This site asks a binder to solve two problems at once. It is a helical surface where acidic side chains crowd around a greasy patch, with a few basic residues close by. A binder has to answer the negative charge and also cover the oily part, without burying a charge that has no partner.

The target is a DNA-binding protein from Gammaproteobacteria, and the sequence shown may be only one domain of it. The binder is a nanobody, a single antibody domain that makes contact through three loops (CDR1, CDR2 and CDR3) and some of its framework. Nobody has made or tested any of these binders: the structures and the rankings alike are computed, and every effect on binding is a prediction. Residues are numbered sequentially along each chain, not by an antibody scheme.

Target sequence: MDHLQAHQYFLNKPEATVSQPFGEGVDVYKVKGKMFATLALGKDMGGENSNIWRINLKCDPDEAQALRDIFSSVLPGYHMNKRLWNTVLLDGSIPQGEIERMIDNSYLLVVKKMPKKAQTSLLYQLH

Starting nanobody sequence: EVQLVESGGGVVQPGGSLRLSCVASRIIVSTHTMAWYRQTPGNQRDWLATILSDGTLKYADSVKGRFTVSRDNAKNTVYLQMNSLRPEDTALYYCRDLNSLYWGQGTLVTVSS

Co-folded model of the target and the binder:
Amino acid sequence: MDHLQAHQYFLNKPEATVSQPFGEGVDVYKVKGKMFATLALGKDMGGENSNIWRINLKCDPDEAQALRDIFSSVLPGYHMNKRLWNTVLLDGSIPQGEIERMIDNSYLLVVKKMPKKAQTSLLYQLH
Amino acid sequence: EVQLVESGGGVVQPGGSLRLSCVASRIIVSTHTMAWYRQTPGNQRDWLATILSDGTLKYADSVKGRFTVSRDNAKNTVYLQMNSLRPEDTALYYCRDLNSLYWGQGTLVTVSS
């Protein structure tokens, strides 16, 4: 999955919006005002990760550490709570279906904290 | 909605083997990423093994070479084959569907001489 595919996959989520609240270079994706993803070019992450697109995703804490152990391209959340967020490098090393699952889970984790009416509306639109 | 039912736990001597089963309903196991975890009292759950939706197998270092994850699509079931069991493998073992984040209820494995 490249950064254009990730962008489109985020915006295909029900009621997803994109903005740049931190200025140019970081796209932030929200549902009903709650952030579920970011997308940025990794110019300042260190030499070997320079110029690799990255996404930040919310992740279940039990899974977050496992994913970092499984995939070298899954890192602790960059500028995010490292217990609750992972950074995923879009370097082609992770199967596309796994990145899509991680995105789906990030969105669901955010939606499940909402009032039940909002959850029901958004979950009905997912499929 | 999603249900995961683990079975196959029990008491076994060190060096023994067990096969755990996780029967799933309301999901299709062959299209999901499925994982096994274990937990001892007072500790967080430890990841053991994952079968990715494409069939790729991943293992924690602590079980690599001793445990094997597999699935049977016709039975909608995921397995954990555990060989060369040690007393430190004593735990409650959980199946998890990583596409829905649902847990099973767990099956107890006790390894003692």

On the target, the acidic residues are Asp60, Asp62, Glu63, Asp69 and Glu98. The greasy patch includes Ala66, Ile70, Phe71 and Leu109, and the nearby basic residues are Arg101 and Lys112. The starting nanobody is the first reference. A variant that ranks better replaces it, and otherwise the reference stays.

## Variant 1: S53N/R96K/L98V

What happens when Ser53 in CDR2 becomes asparagine while, in CDR3, Arg96 becomes lysine and Leu98 becomes valine?

Result: The variant ranks far worse, and the reference stays. In the reference, Arg96 forms a salt bridge with the target's Asp60. Leu98 lies against Glu63 and Arg101, and its backbone hydrogen-bonds to Arg101 and Asn105. Ser53 only grazes Glu98. With the changes, the model finds no dependable placement for the binder. Lysine keeps the positive charge, so charge alone does not explain the drop; valine's smaller size may contribute.

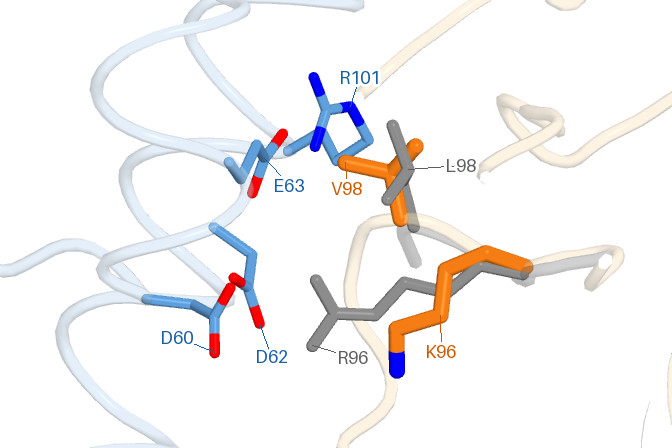
Close-up of R96K and L98V laid onto the earlier pose, with the old side chains gray, the new ones orange and the target's Asp60, Asp62, Glu63 and Arg101 blue. In every panel, a dashed line is a polar contact in that particular model; some don't hold up in repeat predictions, and the text doesn't count them.

## Variant 2: T33Q/L52R/D54E

What if Thr33 in CDR1 becomes glutamine, and in CDR2 Leu52 becomes arginine and Asp54 becomes glutamate?

Result: This one is also predicted to rank far worse, so the reference is unchanged. Thr33 hydrogen-bonds to the target's Glu98 and rests against Glu98 and Arg101, Leu52 covers Glu98, and Asp54 lightly touches Pro95. None of these contacts can be relied on in the variant's model. An arginine near Glu98 looks sensible by charge, so the contacts do not explain the result.

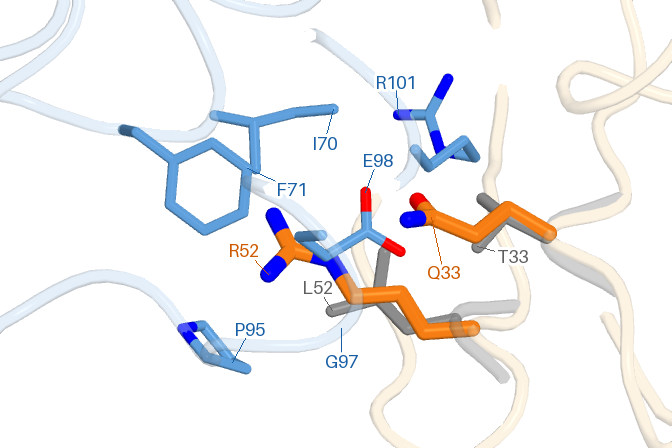
Close-up of T33Q and L52R laid onto the earlier pose, with the target's Ile70, Phe71, Pro95, Gly97, Glu98 and Arg101.

## Variant 3: T33V/T50V

What do two valines do, one replacing Thr33 in CDR1 and the other replacing Thr50 in CDR2?

Result: The pair ranks better and becomes the new reference. Val33 gives up the hydrogen bond to the target's Glu98 but still lies against Arg101. Val50 now rests on Ile70, which Thr50 hardly reached. The binder also shifts: Leu52 trades Glu98 for Pro95, Lys58 reaches Phe71 and Leu101 reaches Glu63, while Tyr37 loses Asp62 and Trp47 loses Ala66. A likely reason is that valine, being nonpolar, suits Ile70 better than threonine does, though the two changes were not separated.

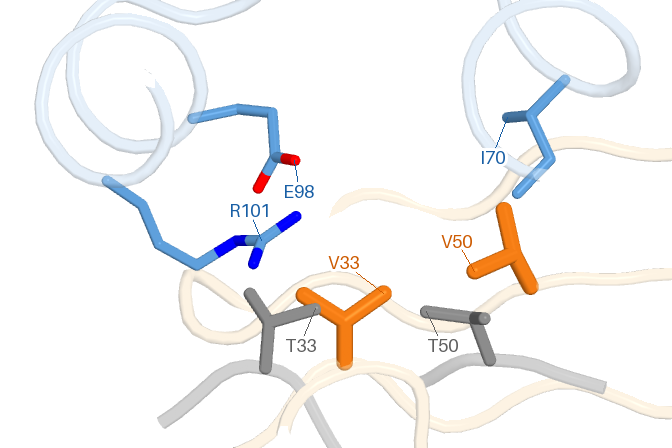
Close-up of T33V and T50V with the target's Ile70, Glu98 and Arg101.

## Variant 4: N99D/L101G

In CDR3, what if Asn99 becomes aspartate and Leu101 becomes glycine?

Result: The variant ranks far worse and is not carried forward. Asp99 does gain a salt bridge with the target's Arg101, where Asn99 made only slight contact. Leu101, however, had been covering Asp60 and Glu63, and Gly101 holds nothing steadily. Glycine has no side chain to fill that space, which may outweigh the new salt bridge.

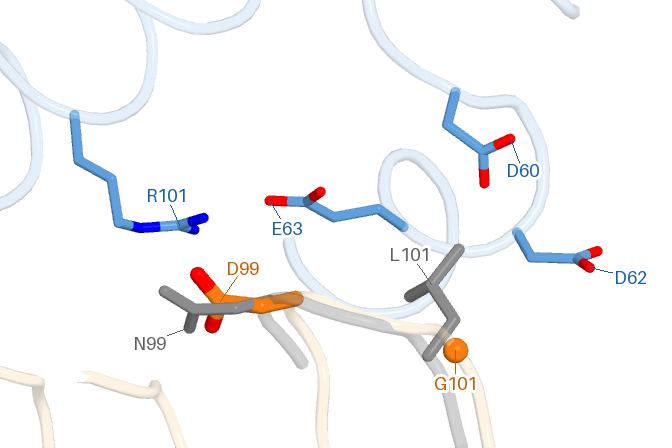
Close-up of N99D and L101G with the target's Asp60, Asp62, Glu63 and Arg101.

## Variant 5: V50A/N99S

How does the design respond when Val50 in CDR2 is trimmed to alanine and Asn99 in CDR3 becomes serine?

Result: It falls far behind in the predicted ranking, and the reference holds. Val50 had been resting on the target's Ile70, and Asn99 was only brushing Arg101. The model now gives no trustworthy pose. Alanine is smaller than valine and probably covers Ile70 less well, but N99S could also play a part.

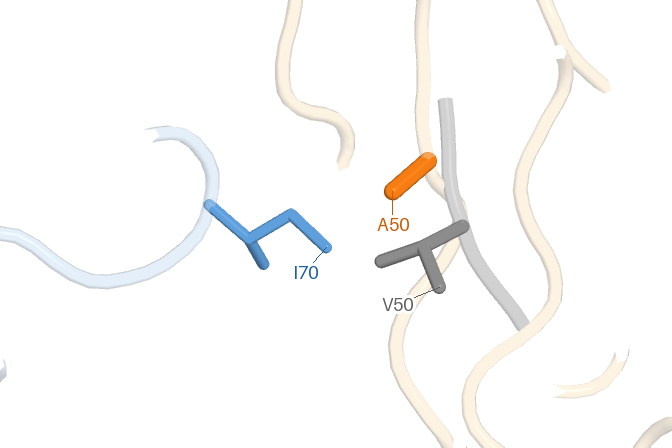
Close-up of V50A with the target's Ile70.

## Variant 6: L52Y/L98Y/L101I

What if Leu52 in CDR2 and Leu98 in CDR3 both become tyrosine, while Leu101 in CDR3 becomes isoleucine?

Result: The combination ranks far worse, leaving the reference in place. Leu52 had been lying against the target's Phe71 and Pro95, and Leu101 against Asp60 and Glu63. Leu98 had light contact with Glu63, Ala66 and Ile70. The modelled binding position is no longer reliable. Two tyrosines add considerable bulk, which may not fit, but the three changes cannot be told apart.

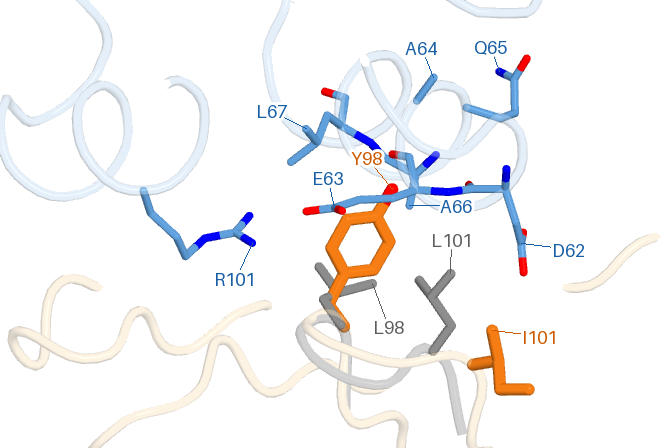
Close-up of L98Y and L101I laid onto the earlier pose, with the target's Asp62, Glu63, Ala64, Gln65, Ala66, Leu67 and Arg101.

## Variant 7: R96T/N99F/L101P

What follows from three CDR3 changes, with Arg96 becoming threonine, Asn99 phenylalanine and Leu101 proline?

Result: The predicted ranking is far worse, and nothing is carried forward. In the reference, Arg96 now pairs with the target's Asp62, Asn99 lies near Arg101, and Leu101 covers Asp60 and Glu63. The variant has no well-defined pose. Threonine carries no charge, so losing the salt bridge is a plausible part of the cause.

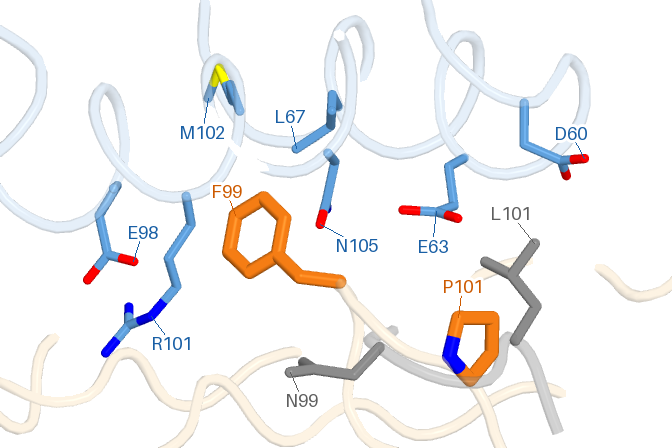
Close-up of N99F and L101P with the target's Asp60, Glu63, Leu67, Glu98, Arg101, Met102 and Asn105.

## Variant 8: V33L/L101A

Does it matter if Val33 in CDR1 grows to leucine while Leu101 in CDR3 shrinks to alanine?

Result: Yes; the variant ranks far worse and the reference remains. Val33 had been resting against the target's Arg101, and Leu101 against Asp60 and Glu63. Neither contact survives in a pose the model can support. Both new residues are still nonpolar, so the change in size is the likelier problem, at one position or both.

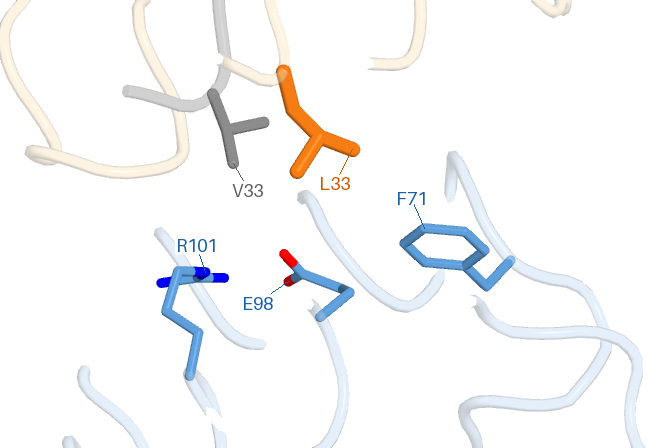
Close-up of V33L with the target's Phe71, Glu98 and Arg101.

## Variant 9: V50T/L52V

In CDR2, what if Val50 returns to threonine and Leu52 becomes valine?

Result: The pair is expected to bind far less well, ranking far worse than the reference, which stays. Val50 had covered the target's Ile70, while Leu52 had covered Phe71 and Pro95. The model loses confidence in where the binder sits. Threonine is more polar and valine is shorter than leucine, so both changes may weaken greasy contact.

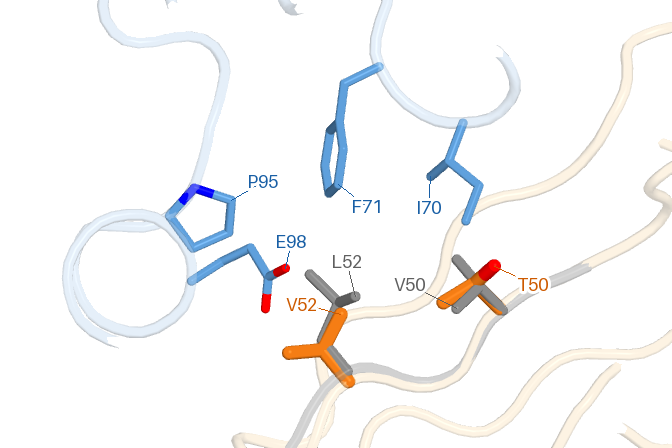
Close-up of V50T and L52V laid onto the earlier pose, with the target's Ile70, Phe71, Pro95 and Glu98.

## Variant 10: K58Y/S100L

What if Lys58 in CDR2 becomes tyrosine and Ser100 in CDR3 becomes leucine?

Result: This variant ranks better and is the new reference. Tyr58 keeps the contacts with the target's Ile70 and Phe71 that Lys58 had made. Leu100 lightly meets Lys112, where Ser100 met nothing. As the pose shifts, Tyr37 hydrogen-bonds to the backbone of Asp62 and Trp47 regains Ala66, while Leu52 leaves Phe71 and Pro95 and Leu101 leaves Glu63. An aromatic ring probably suits the greasy pair better than a charged lysine, but S100L may share the credit.

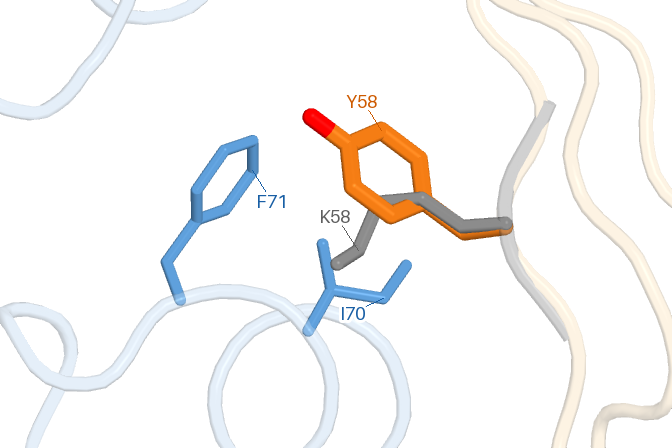
Close-up of K58Y, with the old binder laid onto the new pose and the target's Ile70 and Phe71.

## Variant 11: S53A/L101T

What happens when Ser53 in CDR2 becomes alanine and Leu101 in CDR3 becomes threonine?

Result: The variant ranks far worse, so the reference is kept. Position 53 touches nothing steadily before or after. Leu101 had been lying against the target's Asn105 and Leu109, and Thr101 loses both. Tyr37 also loses its hydrogen bond and its packing at Asp62. Threonine is smaller and more polar than leucine, which may explain the lost contact with Leu109 in this setting.

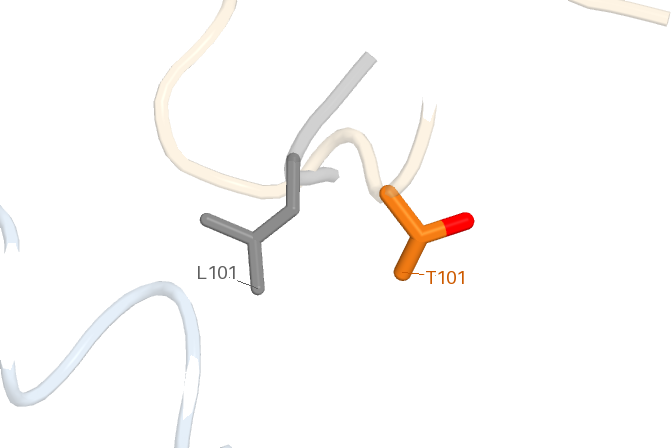
Close-up of L101T with the old binder laid onto the new pose; no target residue is close enough to be drawn.

## Variant 12: R96D/L100Y

What if, in CDR3, Arg96 becomes aspartate and Leu100 becomes tyrosine?

Result: The ranking is far worse, and the reference does not change. Arg96 had been in a salt bridge with the target's Asp60, and Leu100 had only light contact with Lys112. The variant has no convincing pose. Aspartate puts a negative charge where the target is already negative, so repulsion is a likely contributor.

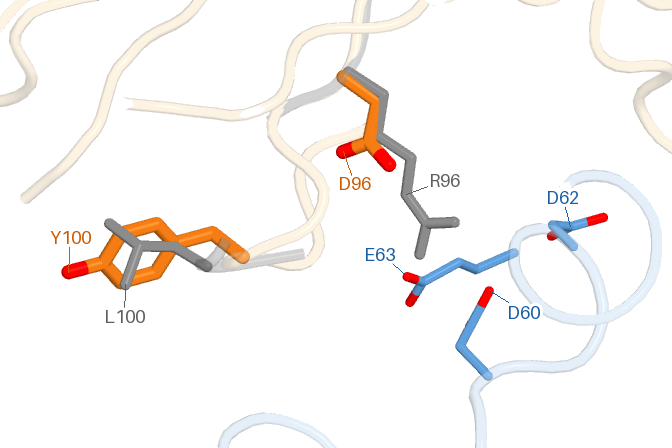
Close-up of R96D and L100Y laid onto the earlier pose, with the target's Asp60, Asp62 and Glu63.

## Variant 13: V33A/L52F/N99R

How do three changes fare together: Val33 in CDR1 to alanine, Leu52 in CDR2 to phenylalanine, and Asn99 in CDR3 to arginine?

Result: They rank far worse, and the reference stays. Val33 and Asn99 had both been resting on the target's Arg101, with Leu52 lightly touching Glu98. No dependable arrangement replaces these contacts. Arg99 would place a positive charge near the positive Arg101, a plausible but unproven source of trouble.

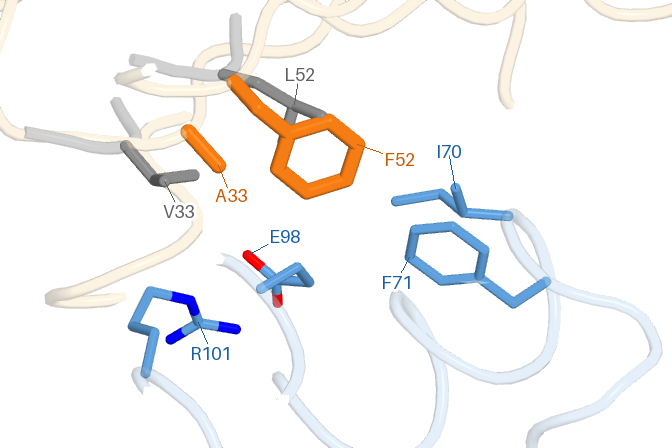
Close-up of V33A and L52F with the target's Ile70, Phe71, Glu98 and Arg101.

## Variant 14: Y58R/L98H/N99T

What if Tyr58 in CDR2 becomes arginine, and in CDR3 Leu98 becomes histidine and Asn99 becomes threonine?

Result: The variant is predicted to be far worse than the reference, which is retained. Tyr58 had covered the target's Ile70 and Phe71. Leu98 had rested on Glu63, with backbone hydrogen bonds to Arg101 and Asn105, and Asn99 had rested on Arg101. The model cannot place the variant with confidence. Arginine's charge is probably a poor match for the greasy pair, though any of the changes could be responsible.

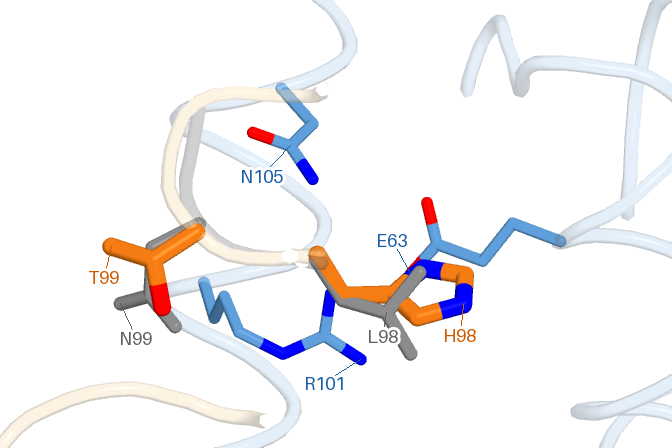
Close-up of L98H and N99T laid onto the earlier pose, with the target's Glu63, Arg101 and Asn105.

## Variant 15: V50W/Y58M

In CDR2, what if Val50 becomes tryptophan and Tyr58 becomes methionine?

Result: The pair ranks far worse, and the reference is untouched. Val50 had lain on the target's Ile70, and Tyr58 on Ile70 and Phe71. Both replacements are largely nonpolar, yet the model finds no stable answer. Tryptophan is much larger than valine and may not fit there.

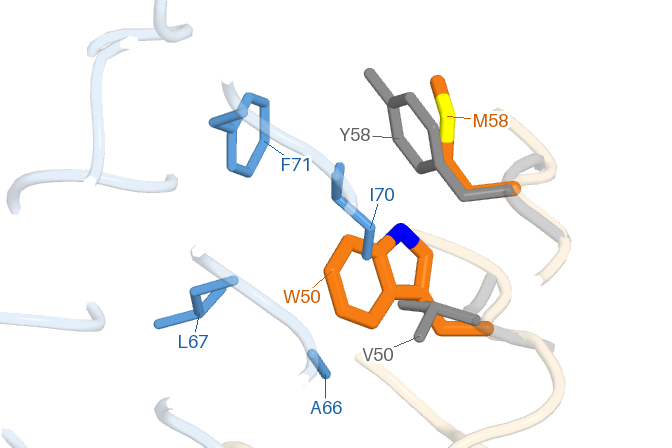
Close-up of V50W and Y58M laid onto the earlier pose, with the target's Ala66, Leu67, Ile70 and Phe71.

## Variant 16: V33T/T56S/L101T

What if Val33 in CDR1 returns to threonine, Thr56 in CDR2 becomes serine, and Leu101 in CDR3 becomes threonine?

Result: The trio ranks better and becomes the reference. Thr33 hydrogen-bonds to the target's Glu98 and Arg101 and still rests on Arg101. Thr101 keeps contact with Leu109, adds Asp60, and hydrogen-bonds to Asn105. Position 56 has no steady contact either way. Arg96 now also pairs with Asp62, Leu98 reaches Arg101, and the backbone of Asn99 hydrogen-bonds to Asn105. Threonine's ability to hydrogen-bond probably helps among these polar residues, but the changes were not tested singly.

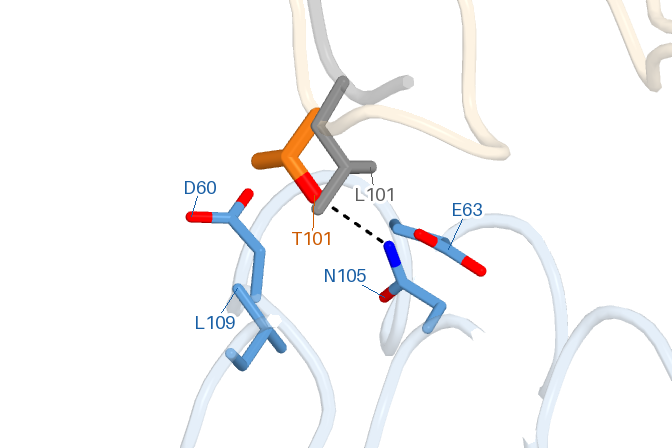
Close-up of L101T with the target's Asp60, Glu63, Asn105 and Leu109.

## Variant 17: T33E/L52R

What if Thr33 in CDR1 becomes glutamate and Leu52 in CDR2 becomes arginine?

Result: The variant ranks far worse, and the reference stands. Thr33 had been hydrogen-bonding to the target's Glu98 and Arg101, and Leu52 had been covering Glu98. The pose is no longer reliable. Glutamate near Glu98 invites repulsion between like charges, a possible reason, although L52R may also do harm.

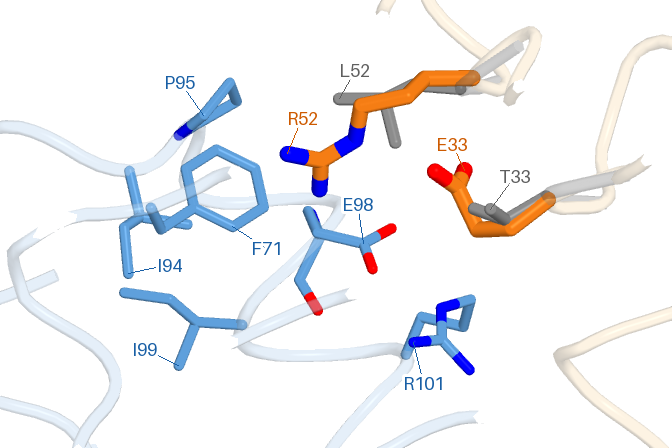
Close-up of T33E and L52R laid onto the earlier pose, with the target's Phe71, Ile94, Pro95, Glu98, Ile99 and Arg101.

## Variant 18: T33K/L100H

What if Thr33 in CDR1 becomes lysine and Leu100 in CDR3 becomes histidine?

Result: It ranks far worse and is not carried forward. Thr33 had been bonded to the target's Glu98 and Arg101, and the backbone of Leu100 had hydrogen-bonded to Lys112. Neither is dependable now. Lysine could suit Glu98 but not the positive Arg101, so charge may be part of the problem.

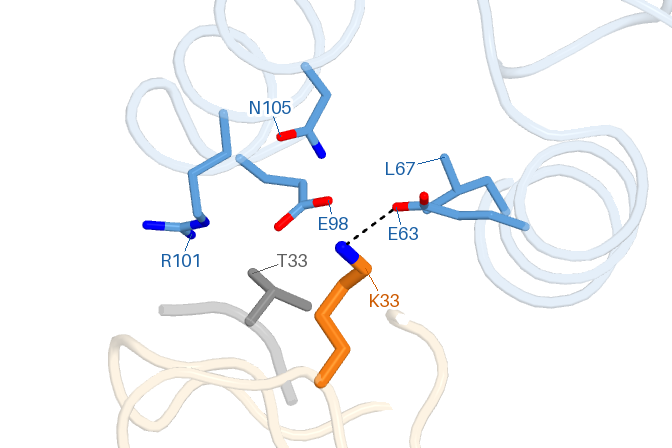
Close-up of T33K with the target's Glu63, Leu67, Glu98, Arg101 and Asn105.

## What does this target want from a binder?

The best design overall is V33T/T56S/L101T, which also carries T50V, K58Y and S100L from earlier. It is predicted to rank far better than the starting nanobody, with a confidently modelled interface.

Final nanobody sequence: EVQLVESGGGVVQPGGSLRLSCVASRIIVSTHTMAWYRQTPGNQRDWLAVILSDGSLYYADSVKGRFTVSRDNAKNTVYLQMNSLRPEDTALYYCRDLNLTYWGQGTLVTVSS

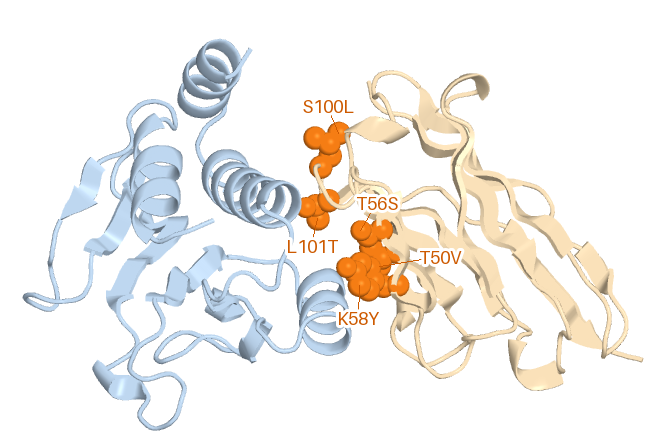
The whole final complex, with the target pale blue, the binder pale orange and the side chains that differ from the start shown as orange spheres.

The predictions favor a compact, nonpolar residue at binder position 50, against the target's Ile70: valine does well, while alanine, threonine and tryptophan all appear in variants that fall. At position 58, tyrosine is favored over Ile70 and Phe71, and arginine and methionine appear only in losing combinations. Leucine is the safest choice at 52 and 98, since every replacement tried there came with a far worse ranking.

For the acidic side, the predictions favor keeping Arg96 near Asp60 and Asp62. Even lysine appears only in a losing variant, so positive charge alone may not be enough. Position 33 favors threonine or valine; larger, charged or smaller replacements all coincide with losses. Asn99 is best left alone, because even a new salt bridge to Arg101 did not rescue N99D/L101G.

Position 101 teaches caution. Threonine there loses alongside S53A but wins alongside V33T and T56S, so its value seems to depend on its surroundings. At position 100, leucine is favored over tyrosine and histidine. Since every variant combined changes, these are leads rather than proofs. The broad advice is to cover the greasy patch with well-sized side chains, keep arginine facing the acids, and avoid swapping in bulk or charge where a compact residue already fits.